# Notebook: an antibody Fv against a Spirosoma response regulator

Target, a response regulator from Spirosoma: MKVPAGSQTIVYIDSDHDDHFLIGTLFNEIAPERPVRYFSSAEPALAYLRQSEQQPFIILCEVMLRGMSGLELRETIQADEQLVKRCIPFIFMSNPVTQHLIEKAFGLTVQGFFEKSASRQQQKQELELIFKYWQTSYHPNRT

Starting design, an antibody Fv with heavy (H:) and light (L:) chains: VH: QVQLVQSGAEVKKPGSSVKVSCKASGGNFSKMAISWVRQAPGQGLEWMGSIALRWDDTNYAQKFQGRVTITADESTSTAYMELSSLRSEDTAVYYCARIYHIYFEHWGQGTLVTVSS VL: DIQMTQSPSSVSASVGDRVTITCRASQGIYYQLNWYQQKPGKAPKLLIYAADELESGVPSRFSGSGSGTDFTLTISSLQPEDFATYYCQQMKSGITFGQGTKVEIK

Here is the predicted structure of the unmutated complex.
Amino acid sequence: MKVPAGSQTIVYIDSDHDDHFLIGTLFNEIAPERPVRYFSSAEPALAYLRQSEQQPFIILCEVMLRGMSGLELRETIQADEQLVKRCIPFIFMSNPVTQHLIEKAFGLTVQGFFEKSASRQQQKQELELIFKYWQTSYHPNRT
Amino acid sequence: QVQLVQSGAEVKKPGSSVKVSCKASGGNFSKMAISWVRQAPGQGLEWMGSIALRWDDTNYAQKFQGRVTITADESTSTAYMELSSLRSEDTAVYYCARIYHIYFEHWGQGTLVTVSS
Amino acid sequence: DIQMTQSPSSVSASVGDRVTITCRASQGIYYQLNWYQQKPGKAPKLLIYAADELESGVPSRFSGSGSGTDFTLTISSLQPEDFATYYCQQMKSGITFGQGTKVEIK
């Protein structure tokens, strides 16, 4: 089954612009065919999601963002009828990771919570796992 | 913020090496990625390589693999580029630049390296 | 390696003219294309990132467009201070620059 055109995009949300470059090198190794949209805050990411008629493949988001946090962003998406029904996988990638943050994130029904790794190789392995799962699984944003 | 200040111009003989420094001020050096770009007289920009300090990871353009070494000293917030086996065609201005987001945001002033016998 | 081809190599234009510079990638880079301005004796300066995003402090007469393999930088009304060389740069896979386009004011 062929993935719809708009569902190819990776959305990466992180206020740390140095992580845009670093994580981006891994996206290119793992999924070079997927475009990436980088955002440094939640508000422009929301605007993009609301304007785009095509659905992203995945949202990868840092918990700690300048302004609206990643948790507040997820909460906003869940409260928006138009966005929530698009069923885009939402996954946190963050440091530090605490039991409290994990519980809050899964209380907002996110599709995963991963730690940013100090090792390039370990970070790549985590992303490979995430992408393989969502590339392989049947999920609602496929038709 | 971030400012990048490079070492001064150098004149070198063929076959020798040059090491250019790039001192960063402002920002968090340990999270930066620093690239080196050169420009021969009258020519375009040529990327040589980068160091990503967070992962202590270097990446080099194929053309310079084996001749270029990029390092950094976090205690002095300084990145270095060393180019060995110099030839006359290595005469160029060498820039350091910070990779930020998806572009080169801050550039050093450039260091002229002249290779002549 | 992704090759970046700019055209024209140079352009001579008058103040007030519209100037268009193109950049073609040898393979798809989506919108991961940046434009830089370099004046003689100076380091390059970012104008546009992500194909069409104007950097803070850059005059609105500069604009970018395109995606995939074909990209355009437009200066809508050329000013004397726009005399410079312009470079495109991809960062999708590795880092490569175009050869540059020199803009000369008549």

Residues are numbered sequentially along each chain shown. Unprefixed residues belong to the target. All structures and outcomes below were computed from predicted models of the binding interface; none was measured.

The site centered on a helical stretch from H17 to N28, flanked by the P32–P35 loop, strand residues R37 and Y38, and A118–R120. It mixed acids (D16, D18, D19) with greasy surface (F21, L22, L26). In the starting design, H:K31 and H:R98 paired with acids, H:W55 covered the L22/L26 side, CDR-H3 lay along H17, F21 and Y38, and the light chain reached the P32–R37 region.

## 1. H:M32F, H:R54L, H:Y100A

This design combined H:M32F in CDR-H1, H:R54L in CDR-H2 and H:Y100A in CDR-H3. It was expected to enhance affinity and became the parent. H:R54 had bridged D19 but sat near the like-charged K116; H:L54 rested on L22 and A118 instead. H:A100 gave up an H-bond to H17 but still touched it, and H:F32 only grazed D18, as H:M32 had. H:K31 now bridged D19 as well as D16. Relief from the K116 repulsion may have helped, though the three edits cannot be separated.

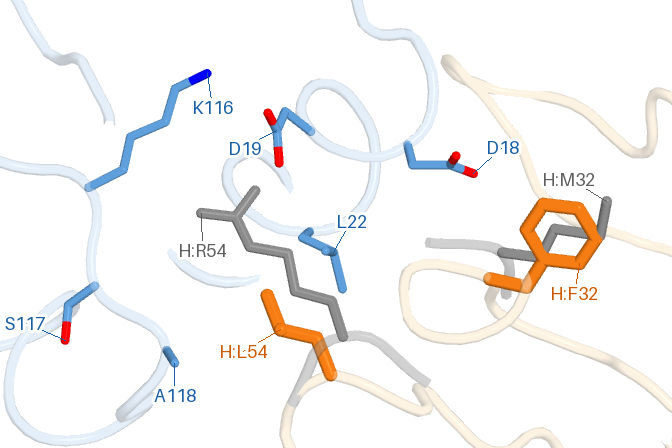
Close-up of H:R54L and H:M32F, with old side chains in gray, new ones in orange, and target residues D18, D19, L22, K116, S117 and A118 in blue. These views use one predicted model apiece and draw its polar contacts as dashes; the text follows the consensus of the predictions, so the two can differ.

## 2. H:K31Y, L:Y30F

The edits were H:K31Y in CDR-H1 and L:Y30F in CDR-L1. Together they were predicted to weaken binding severely, so the parent stayed. H:K31 had bridged D16 and D19; H:Y31 kept only its contact with D18. L:F30 lost the H-bond to the backbone of E33 while still lying against E33, R34 and P35. Losing a positive charge beside the acids is a likely reason, but the light-chain edit may have contributed.

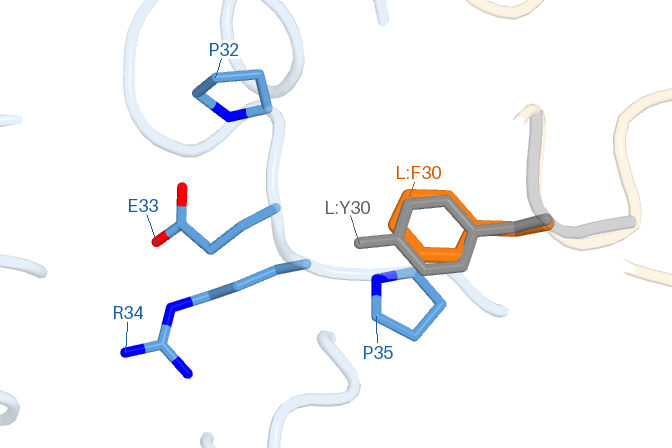
Close-up of L:Y30F with target residues P32, E33, R34 and P35.

## 3. H:K31N, H:E105L

Here H:K31N was paired with H:E105L in CDR-H3. The pair was predicted to destabilize the complex, and the parent was kept. H:N31 still touched D18 but had no salt bridge to D16 or D19. H:E105 had only grazed H17, and H:L105 made no steady contact. The missing charge at H:31 is again the plainer suspect, without being isolated.

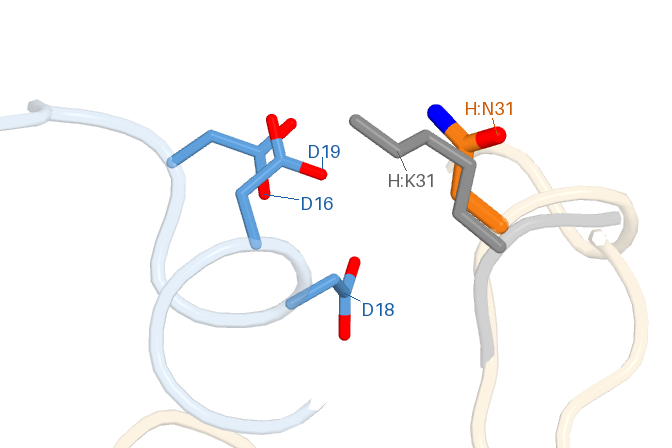
Close-up of H:K31N with target residues D16, D18 and D19.

## 4. H:L54G, H:I102L

This design carried H:L54G in CDR-H2 and H:I102L in CDR-H3. It was expected to reduce affinity greatly, leaving the parent in place. H:L54 had covered L22 and A118, which H:G54 could only brush; H:L102 still sat against Y38. H:W55 gained an H-bond to the backbone of L22, evidently too little to compensate. Glycine's lack of a side chain probably cost greasy contact, though the edits came together.

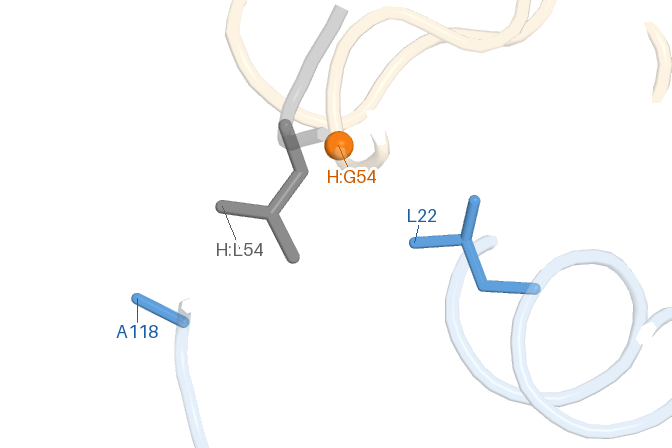
Close-up of H:L54G with target residues L22 and A118.

## 5. H:I99F, H:A100D, L:K92Y

Three edits were made: H:I99F and H:A100D in CDR-H3, and L:K92Y in CDR-L3. The set was predicted to weaken binding and was not carried forward. H:F99 and H:D100 kept their contacts with F21 and H17. L:Y92 retained the backbone H-bond to N28 but lost the side-chain H-bonds to N28 and the backbone of P32. Losing lysine's polar reach may explain the result, but no single edit can be blamed.

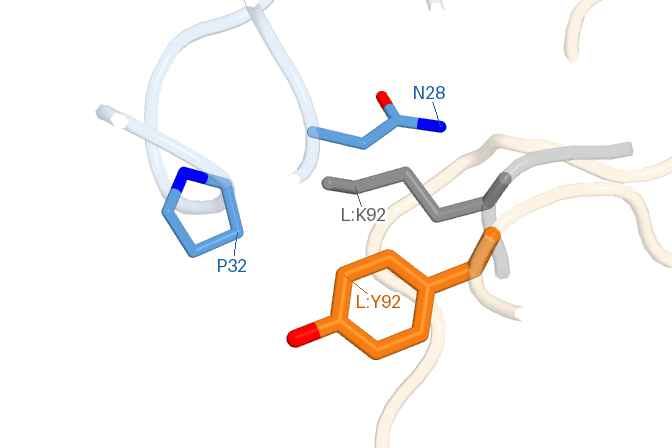
Close-up of L:K92Y with target residues N28 and P32.

## 6. H:A33W, H:R98Y

The edits were H:A33W in CDR-H1 and H:R98Y in CDR-H3. Binding was predicted to weaken drastically, and the parent remained. In the parent, H:A33 rested on F21 and H:R98 bridged D18. The model could not place this variant reliably, so its new contacts cannot be read. Tryptophan's bulk and the lost arginine charge are both plausible causes.

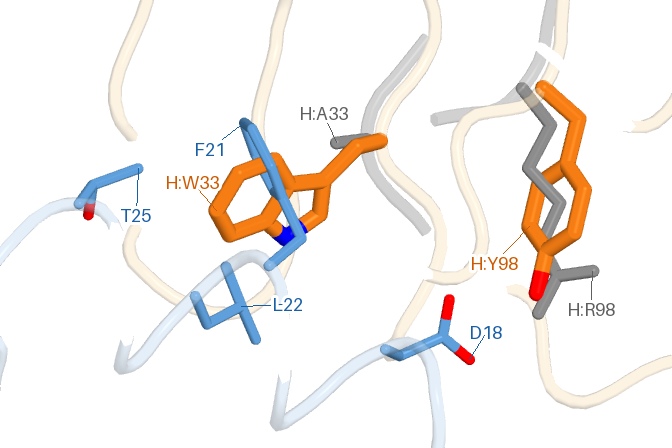
Close-up of H:A33W and H:R98Y, with the variant laid onto the earlier design's pose and target residues D18, F21, L22 and T25 shown.

## 7. H:Y103R

A single edit, H:Y103R in CDR-H3, was predicted to destabilize the complex, and the parent stayed. Both side chains made only slight contact with H17, so the contacts do not explain the loss.

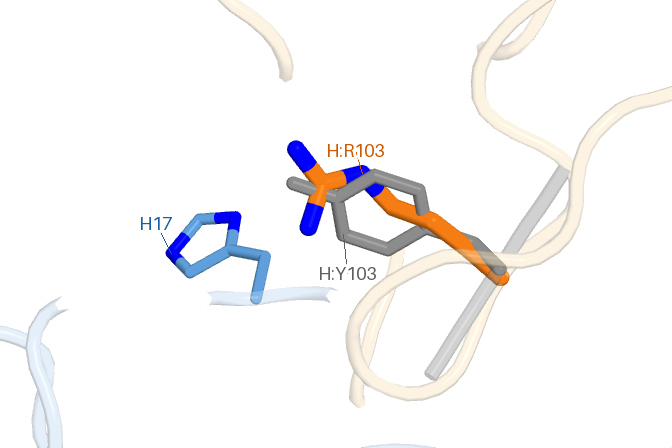
Close-up of H:Y103R with target residue H17.

## 8. H:R98N, H:Y103R

H:Y103R returned, now joined by H:R98N. The pair was expected to reduce affinity sharply and was set aside. H:R98 had bridged D18; H:N98 made no steady contact. Since H:Y103R alone brought a smaller predicted loss from the same parent, the further drop points to H:R98N. An uncharged asparagine cannot replace arginine's charge pairing with D18.

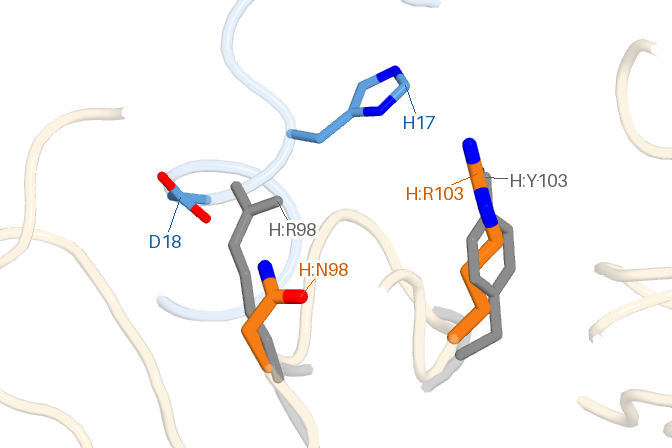
Close-up of H:R98N and H:Y103R with target residues H17 and D18.

## 9. H:A52I

The edit H:A52I, in CDR-H2, was predicted to strengthen binding and became the new parent. H:A52 had only skimmed L22, whereas H:I52 lay against F21. H:W55 gained an H-bond to the backbone of A118 but lost touch with Q123, and H:L54 moved off L22. The larger greasy side chain probably suited the aromatic F21.

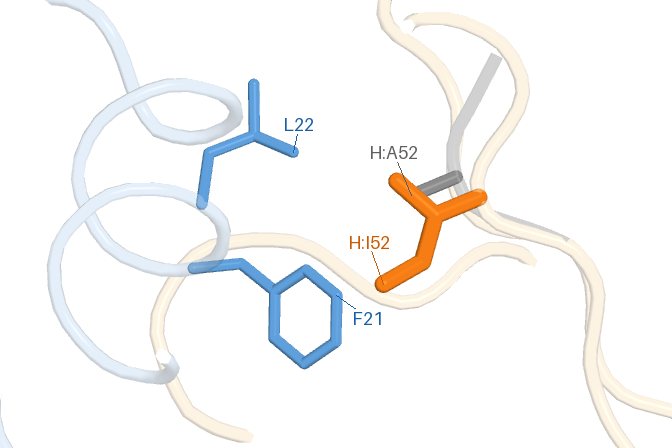
Close-up of H:A52I with target residues F21 and L22.

## 10. H:D57E

For H:D57E in CDR-H2, predicted affinity was essentially unchanged, so the parent was kept. H:D57 had made only light contact with R120, while H:E57 formed a salt bridge with it. The new charge pair brought no visible benefit, perhaps because it was exposed to water.

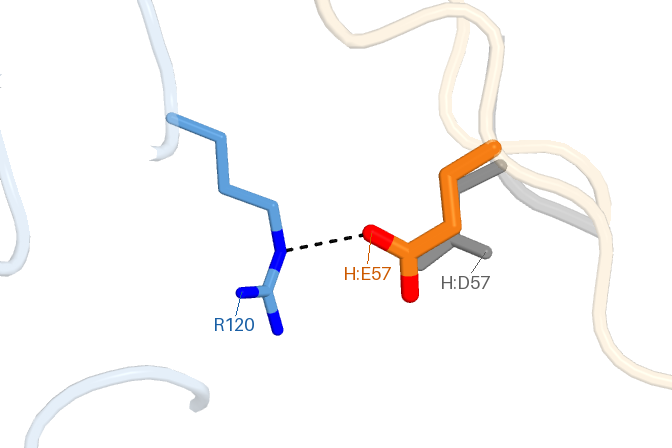
Close-up of H:D57E with target residue R120.

## 11. H:K31R, H:T58I, H:E105D

This design joined H:K31R in CDR-H1, H:T58I in CDR-H2 and H:E105D in CDR-H3. It was predicted to destabilize the complex severely and was dropped. H:R31 kept the bridge to D19 but lost D16 and D18. H:D105 lost the H-bond that H:E105 made to H17, and residue H:58 had no steady contact either way. Positive charge at H:31 may therefore be insufficient without lysine's particular fit, though the edits are confounded.

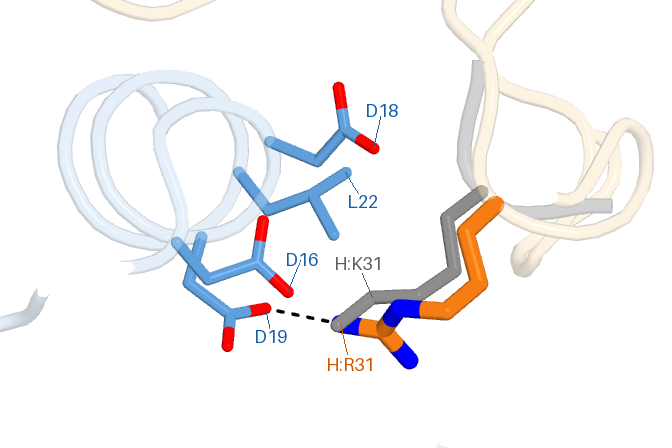
Close-up of H:K31R with target residues D16, D18, D19 and L22.

## 12. H:E105S, L:Y30H, L:Y31E

The edits were H:E105S in CDR-H3, with L:Y30H and L:Y31E in CDR-L1. Together they left predicted binding about level, and the parent stayed. H:S105 lost the H-bond to H17, and L:E31 lost the one to the backbone of V36. L:H30 kept its H-bond to the backbone of E33 and added contact with E33, R34 and P35. Losses and gains may have offset one another.

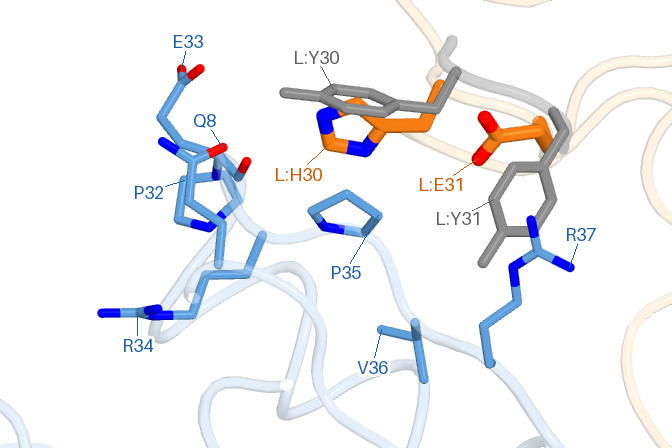
Close-up of L:Y30H and L:Y31E with target residues Q8, P32, E33, R34, P35, V36 and R37.

## 13. H:I99K

H:I99K, a lone edit in CDR-H3, was expected to reduce affinity greatly; the parent was unchanged. H:K99 still lay against F21, as H:I99 had, but H:W55 lost its H-bond to the backbone of A118. A charged lysine is probably a poor partner for greasy F21.

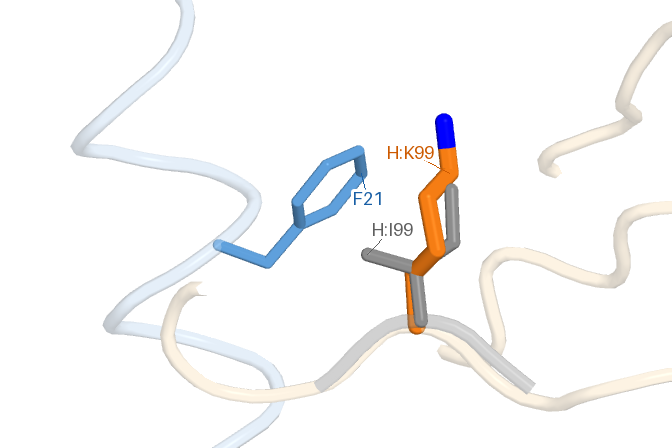
Close-up of H:I99K with target residue F21.

## 14. H:H101Y, L:K92Q

H:H101Y in CDR-H3 was combined with L:K92Q in CDR-L3. The result was predicted to weaken binding, so the parent held. H:Y101 kept the backbone pairing with H17 and its contacts with H17, H20 and Y38, but exchanged an H-bond to H20 for one to the backbone of Y38. L:Q92 lost the backbone H-bond to N28. Weaker light-chain anchoring may be responsible, though the edits were not separated.

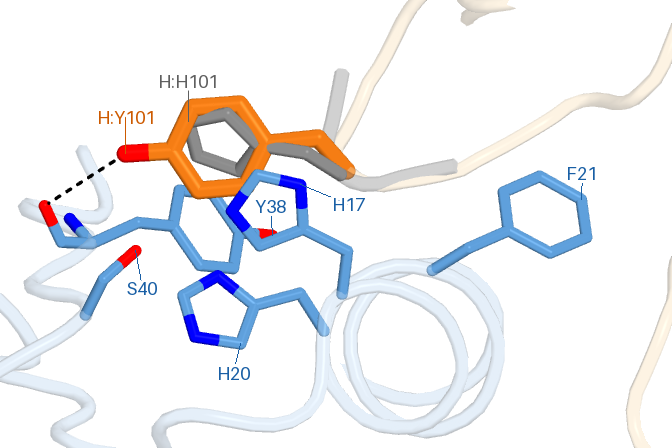
Close-up of H:H101Y with target residues H17, H20, F21, Y38 and S40.

## 15. L:Y30L, L:Q32N

Both edits, L:Y30L and L:Q32N, fell in CDR-L1. They were predicted to stabilize the complex and were carried forward as the new parent. L:L30 lost the H-bond to the backbone of E33 and only brushed P32 through P35; residue 32 had no steady contact before or after. The contacts do not explain the gain.

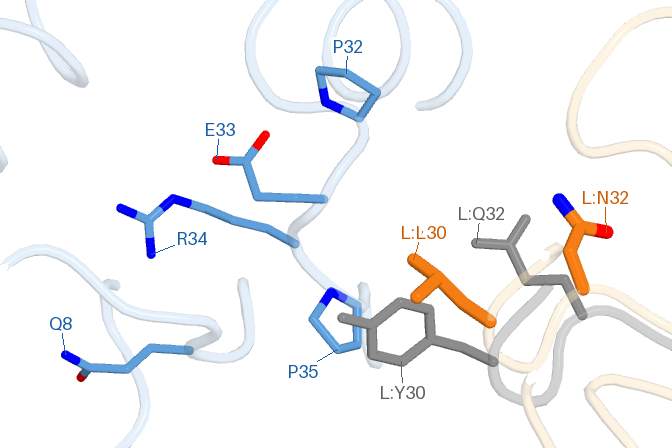
Close-up of L:Y30L and L:Q32N with target residues P32, E33, R34, P35 and Q8.

## 16. H:F32K, H:A100I

This design paired H:F32K in CDR-H1 with H:A100I in CDR-H3. It was predicted to weaken binding severely, and the parent was retained. H:K32 only skimmed D18, as H:F32 had, and H:I100 still touched H17. H:D57 gained a salt bridge with R120, while H:E105 lost its H-bond to H17. These mixed changes do not account for so large a loss.

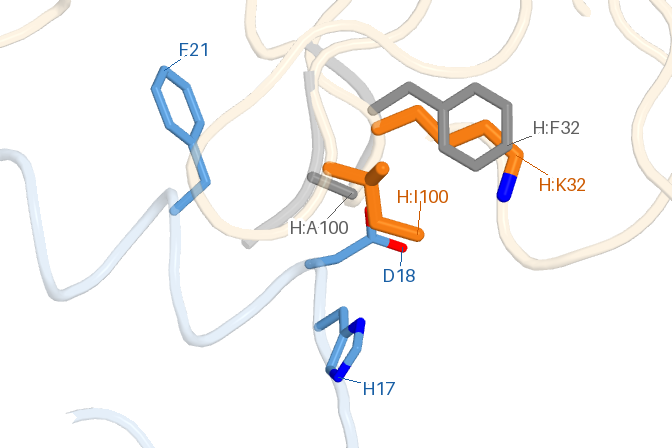
Close-up of H:A100I and H:F32K with target residues H17, D18 and F21.

## The best design

The best design was the parent from design 15, carrying H:M32F, H:A52I, H:R54L, H:Y100A, L:Y30L and L:Q32N. It was predicted to bind far more strongly than the starting design.

Best design: VH: QVQLVQSGAEVKKPGSSVKVSCKASGGNFSKFAISWVRQAPGQGLEWMGSIILLWDDTNYAQKFQGRVTITADESTSTAYMELSSLRSEDTAVYYCARIAHIYFEHWGQGTLVTVSS VL: DIQMTQSPSSVSASVGDRVTITCRASQGILYNLNWYQQKPGKAPKLLIYAADELESGVPSRFSGSGSGTDFTLTISSLQPEDFATYYCQQMKSGITFGQGTKVEIK

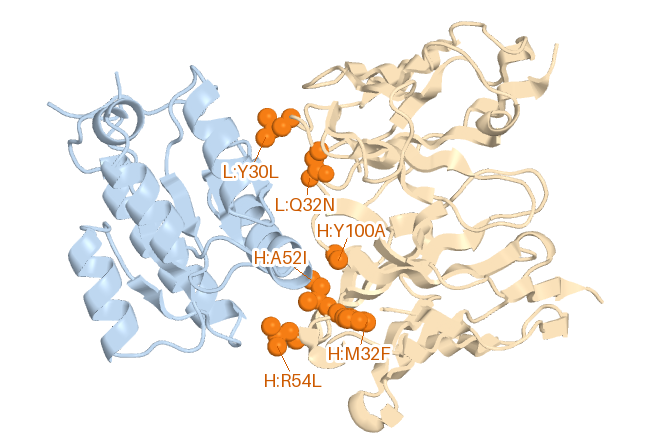
The whole final complex, with the target in pale blue, the binder in pale orange, and the side chains that differ from the start as orange spheres.

## What this target wants from a binder

The predictions favor positive charge facing the acids. H:K31 bridged D16 and D19, and tyrosine, asparagine and arginine there all fared worse, though always alongside other edits. H:R98 bridged D18, and the case for keeping it is firmer, because adding H:R98N deepened the loss seen with H:Y103R alone.

Around F21 and L22, they favor greasy side chains. H:I52 helped on its own, and H:I99 should stay uncharged, since lysine alone was costly there. At H:54, leucine was in an improved design, while glycine was in a much weaker one. H:W55 spanned L22, L26 and R120 but was never varied, so its importance is inferred from contacts alone.

Along H17 and Y38, H:H101 and the small H:A100 look worth keeping, although their replacements were tested only in combinations. H:Y103 also merits keeping, for reasons the contacts do not show. On the light chain, L:K92 held N28 and P32, and both tyrosine and glutamine there appeared in weaker designs. L:30 looks more adaptable: histidine was in a neutral design and leucine in an improved one, so the H-bond to E33 seems dispensable.

What to avoid, on these predictions, is removing charge opposite D16, D18 and D19, placing charge against F21, or stripping the greasy cover from L22 and A118. An added salt bridge is no guaranteed gain either: H:D57E made one with R120 and changed little.